The target is a pyridoxamine 5'-phosphate oxidase N-terminal domain-containing protein from Ilumatobacter: MKLPEAYFDLLDAPVNGLLATVMSSGAPQVSPVWFLRDGDEILVSSVGGRLRERHVSANPSVAFTVVDPRNLMRYIEIRGTMTVTADPTASTRDAVCRKHGFEDGTAFDKPGTPRITLRLTPTFVVEH

The starting binder is a nanobody: QVQLQESGGGLVQAGGSLRLSCAASGHTFIIGVMGWFRQAPGKEREFVGAISWIGGSTSYADSVKDRFTISRDNAKNTVYLEMNNLKPEDTAVYYCAADDYDNYYWDEPDEYAYWGQGTQVTVSS

In silico complex, binder last:
Amino acid sequence: MKLPEAYFDLLDAPVNGLLATVMSSGAPQVSPVWFLRDGDEILVSSVGGRLRERHVSANPSVAFTVVDPRNLMRYIEIRGTMTVTADPTASTRDAVCRKHGFEDGTAFDKPGTPRITLRLTPTFVVEH
Amino acid sequence: QVQLQESGGGLVQAGGSLRLSCAASGHTFIIGVMGWFRQAPGKEREFVGAISWIGGSTSYADSVKDRFTISRDNAKNTVYLEMNNLKPEDTAVYYCAADDYDNYYWDEPDEYAYWGQGTQVTVSS
Repeated sequence: MKLPEAYFDLLDAPVNGLLATVMSSGAPQVSPVWFLRDGDEILVSSVGGRLRERHVSANPSVAFTVVDPRNLMRYIEIRGTMTVTADPTASTRDAVCRKHGFEDGTAFDKPGTPRITLRLTPTFVVEH
Repeated sequence: QVQLQESGGGLVQAGGSLRLSCAASGHTFIIGVMGWFRQAPGKEREFVGAISWIGGSTSYADSVKDRFTISRDNAKNTVYLEMNNLKPEDTAVYYCAADDYDNYYWDEPDEYAYWGQGTQVTVSS
């Protein structure tokens, strides 16, 4: 599914997105994350082996929202499936860090920290 | 990278009080949450409590609620664990842990990236 170009200004800006996942209990969990737009998909970098990765692997149904910080009534909601891929060079972490003004993504990790990429493929989009 | 150093452990009589400190250094701007865990000999590491760095929200294990208090001093990059009405079952090595703002499982030790060396607390009866 294509993401609306009218919202690329927001999706490409250095702002937080809110990522909602389903926990093993079946309960929802939502929190802010740094993210990248990759064409019509959303990427989130995560440390490998963490609970978010396990929850997404068990239930790939997620929701993702970005609110315009300059107009809190404007936002985009993206629902879809999230998949896990290896990121052995930590390229997603580094790109997300650069988007937010940090040239050296290694400052966020201990040496040898495994990184994975969470990739959201949209199935439903709401423009507000 | 972040380094953590606990201090303030020791021997205390049952019913007594003790305050632990955990000082953070290095790239402290990445810290979103700090937690306290403990491990008695032959047992698994167990959650004691945690505090969000900016918001100051706290969460505690049921076994220490109403007896332990976590506070922070952001200017000193330090968190504290105030332990009151101590019991012999509180005897353990106490560890400070830290992680970024993307940690929403505060009671899971595997979710924390950075750990201190630990400080021994011994409660005599």

Numbering runs sequentially along each chain. The binder's CDR3 loop covers target Met23, Gln29, Arg50, Leu51, Arg52 and His55, while CDR1 and the end of CDR3 meet target Phe102, Ala107, Phe108 and Lys110. All structures and outcomes here are computed rather than measured. Each mutant is made from, and compared with, the best binder so far, called the incumbent.

Should I expect serine in place of Tyr104, with leucine in place of Ala113, to leave binding intact or change it?

Result: Predicted binding is left intact, and the incumbent stays. Serine trades the ring's packing against target Gln29 and Arg52 for a hydrogen bond to Gln29, which binder Tyr105 now also engages. Leucine keeps the backbone hydrogen bond to target Lys110 and adds packing there. Gains and losses may cancel.

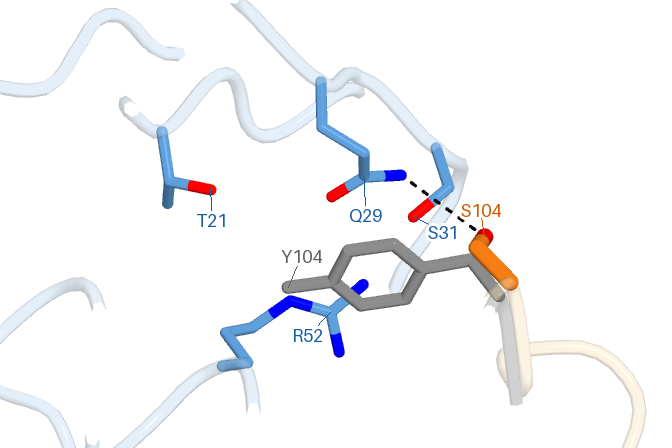
Serine in place of Tyr104 near target Gln29 and Arg52, with the old side chain gray, the new orange and target residues blue. Dashes in these pictures mark polar contacts in a single prediction; the discussion ignores those that don't recur across predictions.

Consider lysine in place of Asp99 and phenylalanine in place of Tyr105. Do they raise, lower or preserve binding?

Result: They lower predicted binding. Asp99 forms a salt bridge with target Arg50, and Tyr105 lies against target Met23, Leu51 and His55, hydrogen bonding to the last. The mutant cannot be placed reliably. Repulsion between lysine and Arg50 is plausible, though neither change is isolated.

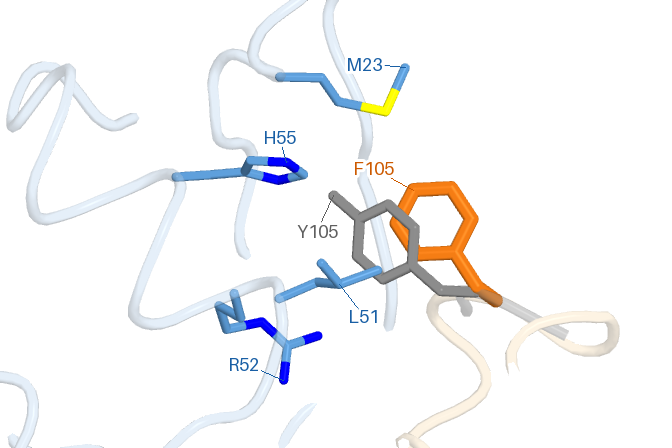
Phenylalanine in place of Tyr105, beside target Met23, Leu51 and His55.

Would asparagine in place of Tyr105, with isoleucine in place of Glu111, compromise the binder's hold?

Result: Yes, the predicted hold weakens greatly. No dependable binding position emerges. Asparagine probably cannot cover the ring's patch, and isoleucine may disturb Glu111's packing and hydrogen bonds with target Arg50 and Leu51.

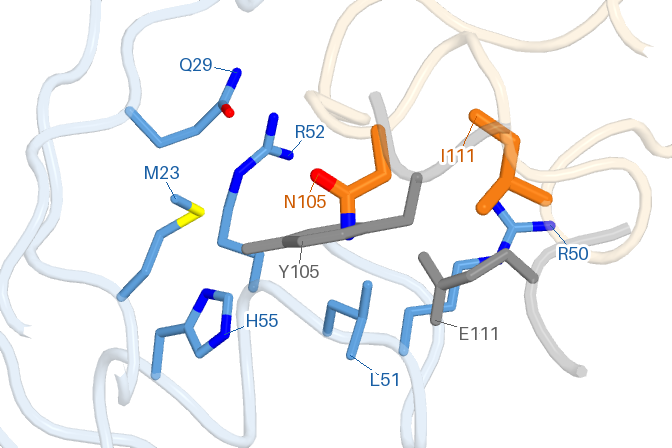
Asparagine in place of Tyr105 and isoleucine in place of Glu111, near target Arg50, Leu51 and His55.

Should I expect leucine in place of Tyr104 and arginine in place of Tyr105 to alter binding?

Result: Yes, predicted binding becomes far worse. The mutant's contacts are uncertain. Two aromatic rings disappear, and a positive charge may be unwelcome near target Leu51 and Arg52.

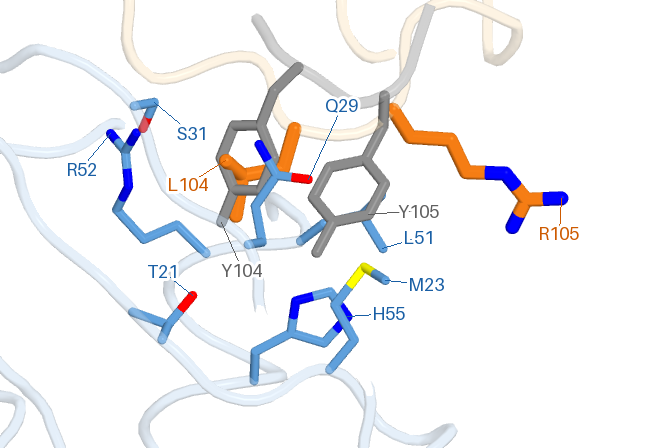
Leucine in place of Tyr104 and arginine in place of Tyr105, near target Gln29, Leu51 and Arg52.

Consider isoleucine in place of Phe29. Does it raise, lower or preserve binding?

Result: It lowers modelled binding. In CDR1, Phe29 rests against target Phe102 and Phe108, whereas the mutant has no convincing placement. Isoleucine is also hydrophobic, so the ring's reach or flat shape probably matters.

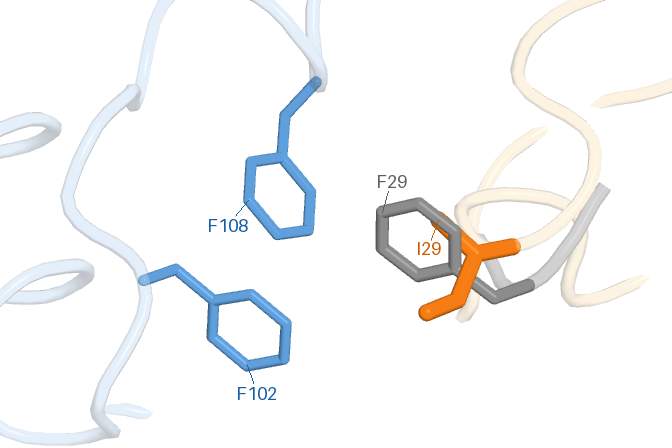
Isoleucine in place of Phe29, beside target Phe102 and Phe108.

Would glutamate in place of Asp110 compromise the hold?

Result: Unlikely; the predicted hold is about the same, and the incumbent stays. Aspartate only grazes target Arg50, and glutamate grazes both Arg50 and Arg54. Lengthening this peripheral acid seems to matter little.

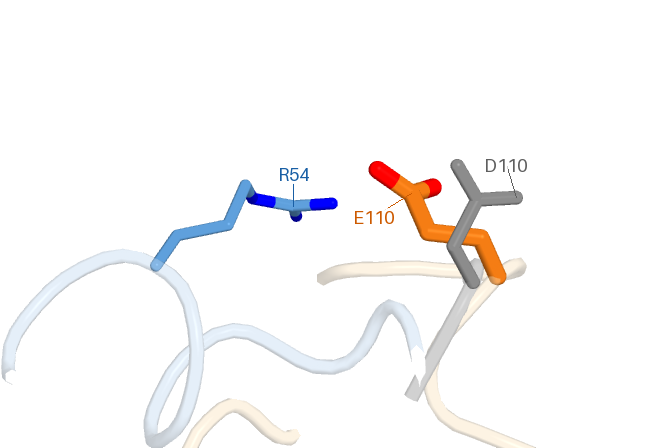
Glutamate in place of Asp110, near target Arg54.

Should I expect arginine in place of Tyr105, on its own, to leave binding intact or change it?

Result: Predicted binding changes for the worse. The mutant's position on the target is unresolved. A flexible, charged chain is probably a poor substitute for a ring against target Met23, Leu51 and His55.

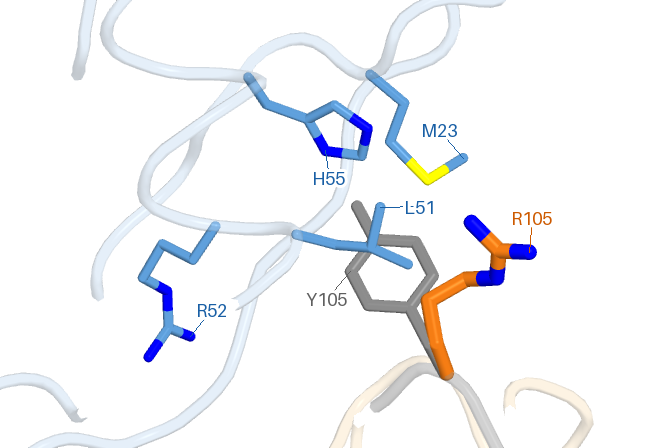
Arginine in place of Tyr105, overlaid on the incumbent's pose beside target Met23, Leu51, Arg52 and His55.

Consider tyrosine in place of Asp102 and glutamine in place of Glu111. Do they raise, lower or preserve binding?

Result: They sharply lower predicted binding. No trustworthy complex emerges. Asp102's salt bridge to target Arg52 is removed, as is the negative charge beside target Arg50. Lost charge or tyrosine's bulk could be responsible.

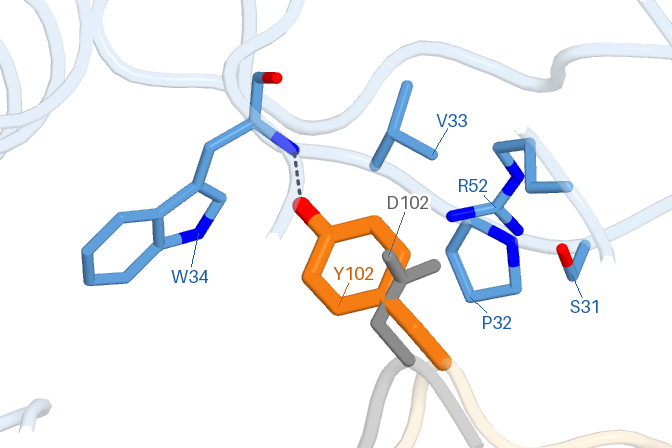
Tyrosine in place of Asp102, near target Pro32, Trp34 and Arg52.

Would phenylalanine in place of Tyr101, with serine in place of Tyr104, compromise the hold?

Result: Unlikely; the predicted hold tightens greatly, and this mutant becomes the incumbent. Tyr101 has no consistent contact, but phenylalanine settles against target Trp34. Serine exchanges packing for hydrogen bonds to target Gln29 and Ser31. Shedding a hydroxyl may let ring 101 fit a nonpolar surface. The earlier Ser104 mutant brings no gain, which hints at a role for Phe101, but neither change is tested alone.

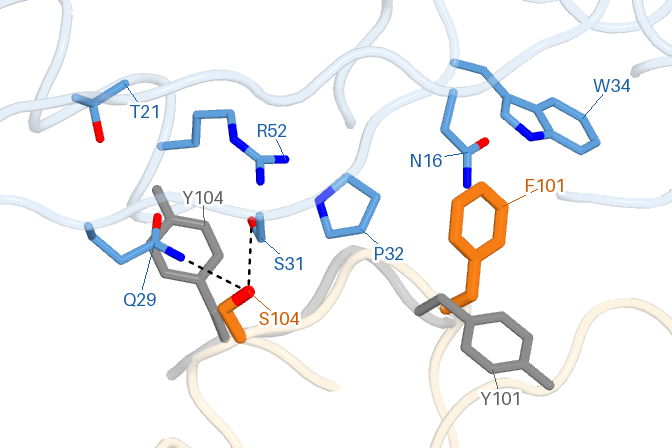
Phenylalanine in place of Tyr101 and serine in place of Tyr104, near target Gln29, Ser31 and Trp34.

Should I expect serine in place of Asp102 and phenylalanine in place of Tyr105 to alter binding?

Result: Yes, predicted binding improves, and both changes carry forward. Serine gives up the salt bridge, only brushing target Pro32 and Arg52. Phenylalanine loses hydrogen bonds to target Gln29 and His55 but still packs against them and Leu51, adding Met23. Binder Tyr114 gains a hydrogen bond to target Asp109's backbone, while binder Ala113 loses its bond to target Lys110. Better nonpolar fit may outweigh the polar losses, though the contacts do not settle this.

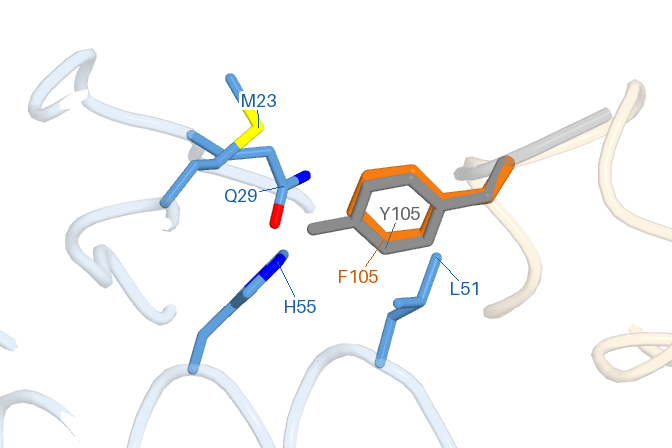
Phenylalanine in place of Tyr105, among target Met23, Gln29, Leu51 and His55.

Consider leucine in place of Phe101 and aspartate in place of Ser104. Do they raise, lower or preserve binding?

Result: They lower computed binding. Leucine loses the ring's contacts with target Pro32, Val33 and Trp34. Aspartate keeps the hydrogen bond to target Ser31 and adds a salt bridge to Arg52, while the preceding bond shifts at binder Ala113 and Tyr114 reverse. The new bridge apparently cannot repay the lost packing.

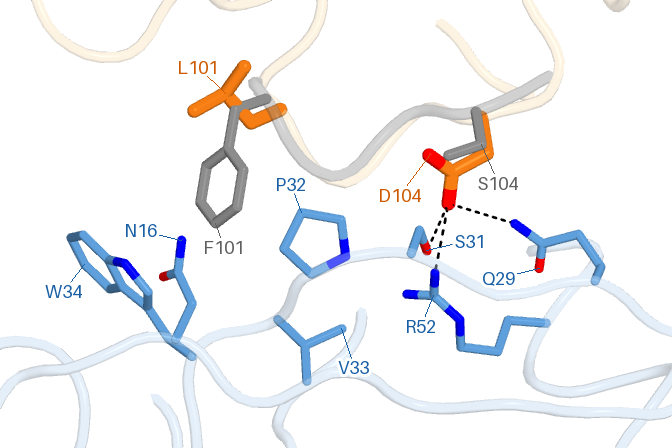
Leucine in place of Phe101 and aspartate in place of Ser104, near target Ser31, Trp34 and Arg52.

Would phenylalanine in place of Tyr114 compromise the hold?

Result: Unlikely; the predicted hold tightens, making this the incumbent. Tyrosine hydrogen bonds to the backbone of target Phe108 and Asp109. Phenylalanine packs against both instead and retains target Lys110, although binder Phe29 loses contact with Phe108. The hydroxyl's bonds may not repay the cost of removing it from water.

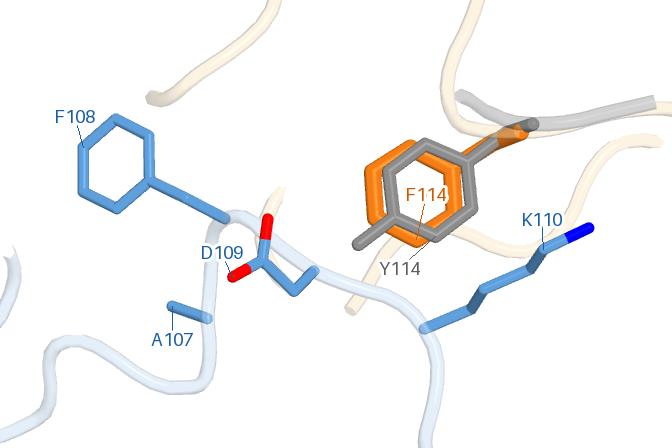
Phenylalanine in place of Tyr114, beside target Phe108, Asp109 and Lys110.

Should I expect arginine in place of Ser104 and tryptophan in place of Asp110 to leave binding intact?

Result: No, predicted binding becomes far worse. The mutant has no reliable docking position. Arginine removes serine's hydrogen bond to target Ser31 and may crowd the site or repel target Arg52. Tryptophan, replacing an acid near target Arg50, could also contribute.

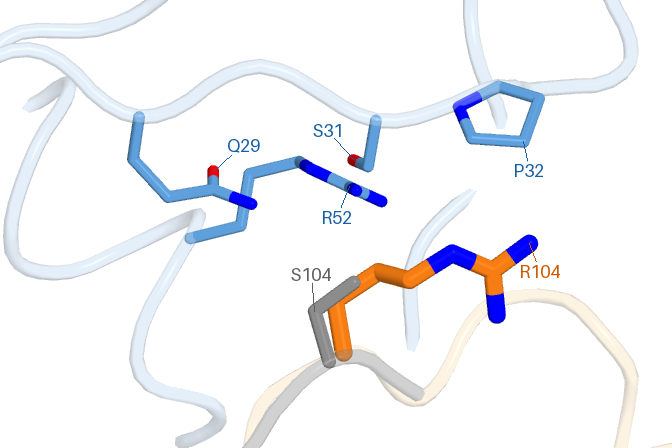
Arginine in place of Ser104, near target Gln29, Ser31 and Arg52.

Consider valine in place of Phe105 and leucine in place of Glu111. Do they raise, lower or preserve binding?

Result: They greatly lower predicted binding. The new contacts cannot be assigned. Valine is probably too short to span target Met23, Gln29, Leu51 and His55, and leucine's side chain cannot reproduce glutamate's hydrogen bond to the Leu51 backbone.

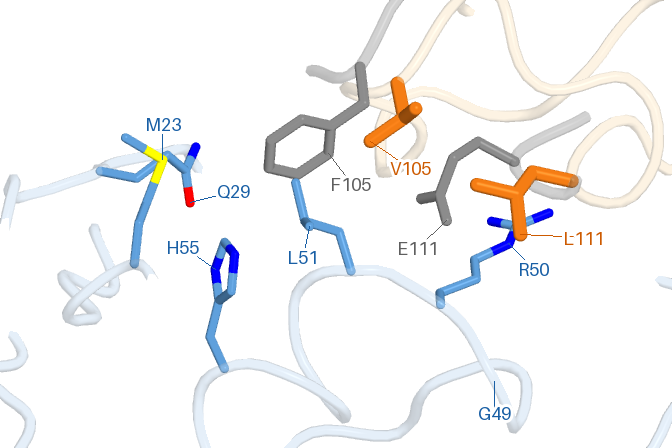
Valine in place of Phe105 and leucine in place of Glu111, near target Arg50, Leu51 and His55.

Would leucine in place of Phe101, with glycine in place of Glu108, compromise the hold?

Result: Yes, the modelled hold weakens. Leucine again fails to maintain contact with target Pro32 and Trp34, and glycine gives up glutamate's packing against target Leu51. Either loss could matter.

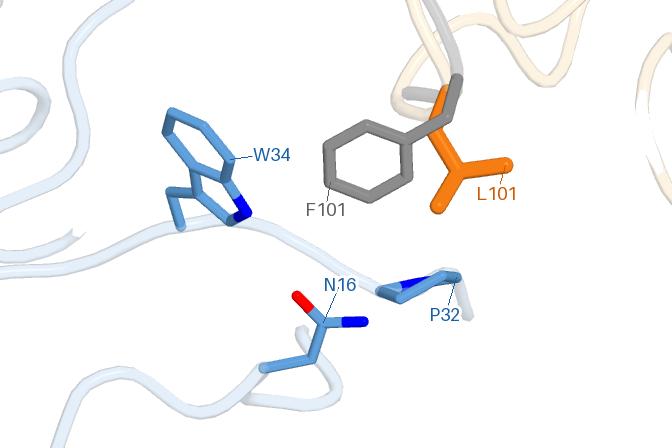
Leucine in place of Phe101, near target Asn16, Pro32 and Trp34.

Should I expect glycine in place of Ala113 to leave binding intact or change it?

Result: Predicted binding is left intact, and the incumbent stays. Alanine only skims target Arg50, Phe108 and Lys110, and glycine skims Arg50 and Lys110, so the methyl group appears dispensable.

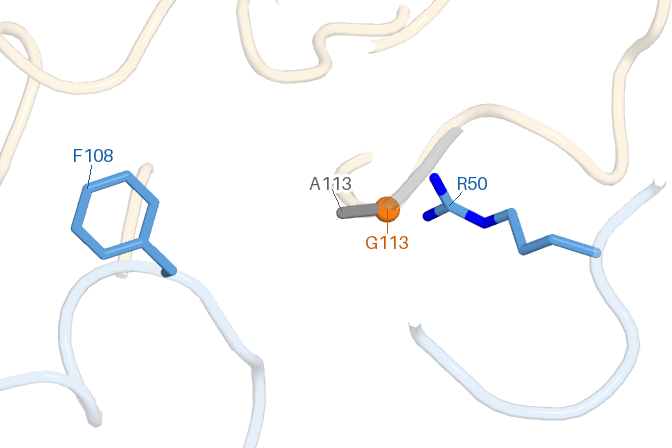
Glycine in place of Ala113, near target Arg50 and Phe108.

The best design overall, predicted to bind far better than the start, carries Phe101, Ser102, Ser104, Phe105 and Phe114: QVQLQESGGGLVQAGGSLRLSCAASGHTFIIGVMGWFRQAPGKEREFVGAISWIGGSTSYADSVKDRFTISRDNAKNTVYLEMNNLKPEDTAVYYCAADDFSNSFWDEPDEYAFWGQGTQVTVSS

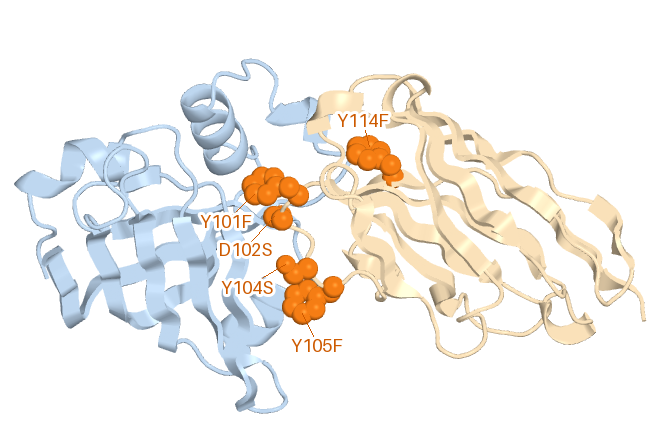
The whole final complex, with the target pale blue, the binder pale orange and the changed side chains as orange spheres.

Against this target, the predictions favor phenylalanine at three CDR3 positions: 101 against target Pro32 and Trp34, 105 against target Met23, Gln29, Leu51 and His55, and 114 against target Phe108 through Lys110. They also favor keeping CDR1's Phe29 against target Phe102. Small serines suit binder positions 102 and 104, though each arrives with another change. Binder Asp99 and Glu111 appear worth keeping for their polar contacts with target Arg50 and Leu51, while position 113 seems tolerant.

The predictions discourage replacing the rings at binder positions 29, 101 and 105 with aliphatic chains, or the one at 105 with asparagine or arginine. They also suggest avoiding positive charge near target Arg50 and Arg52, although much of this evidence comes from paired changes.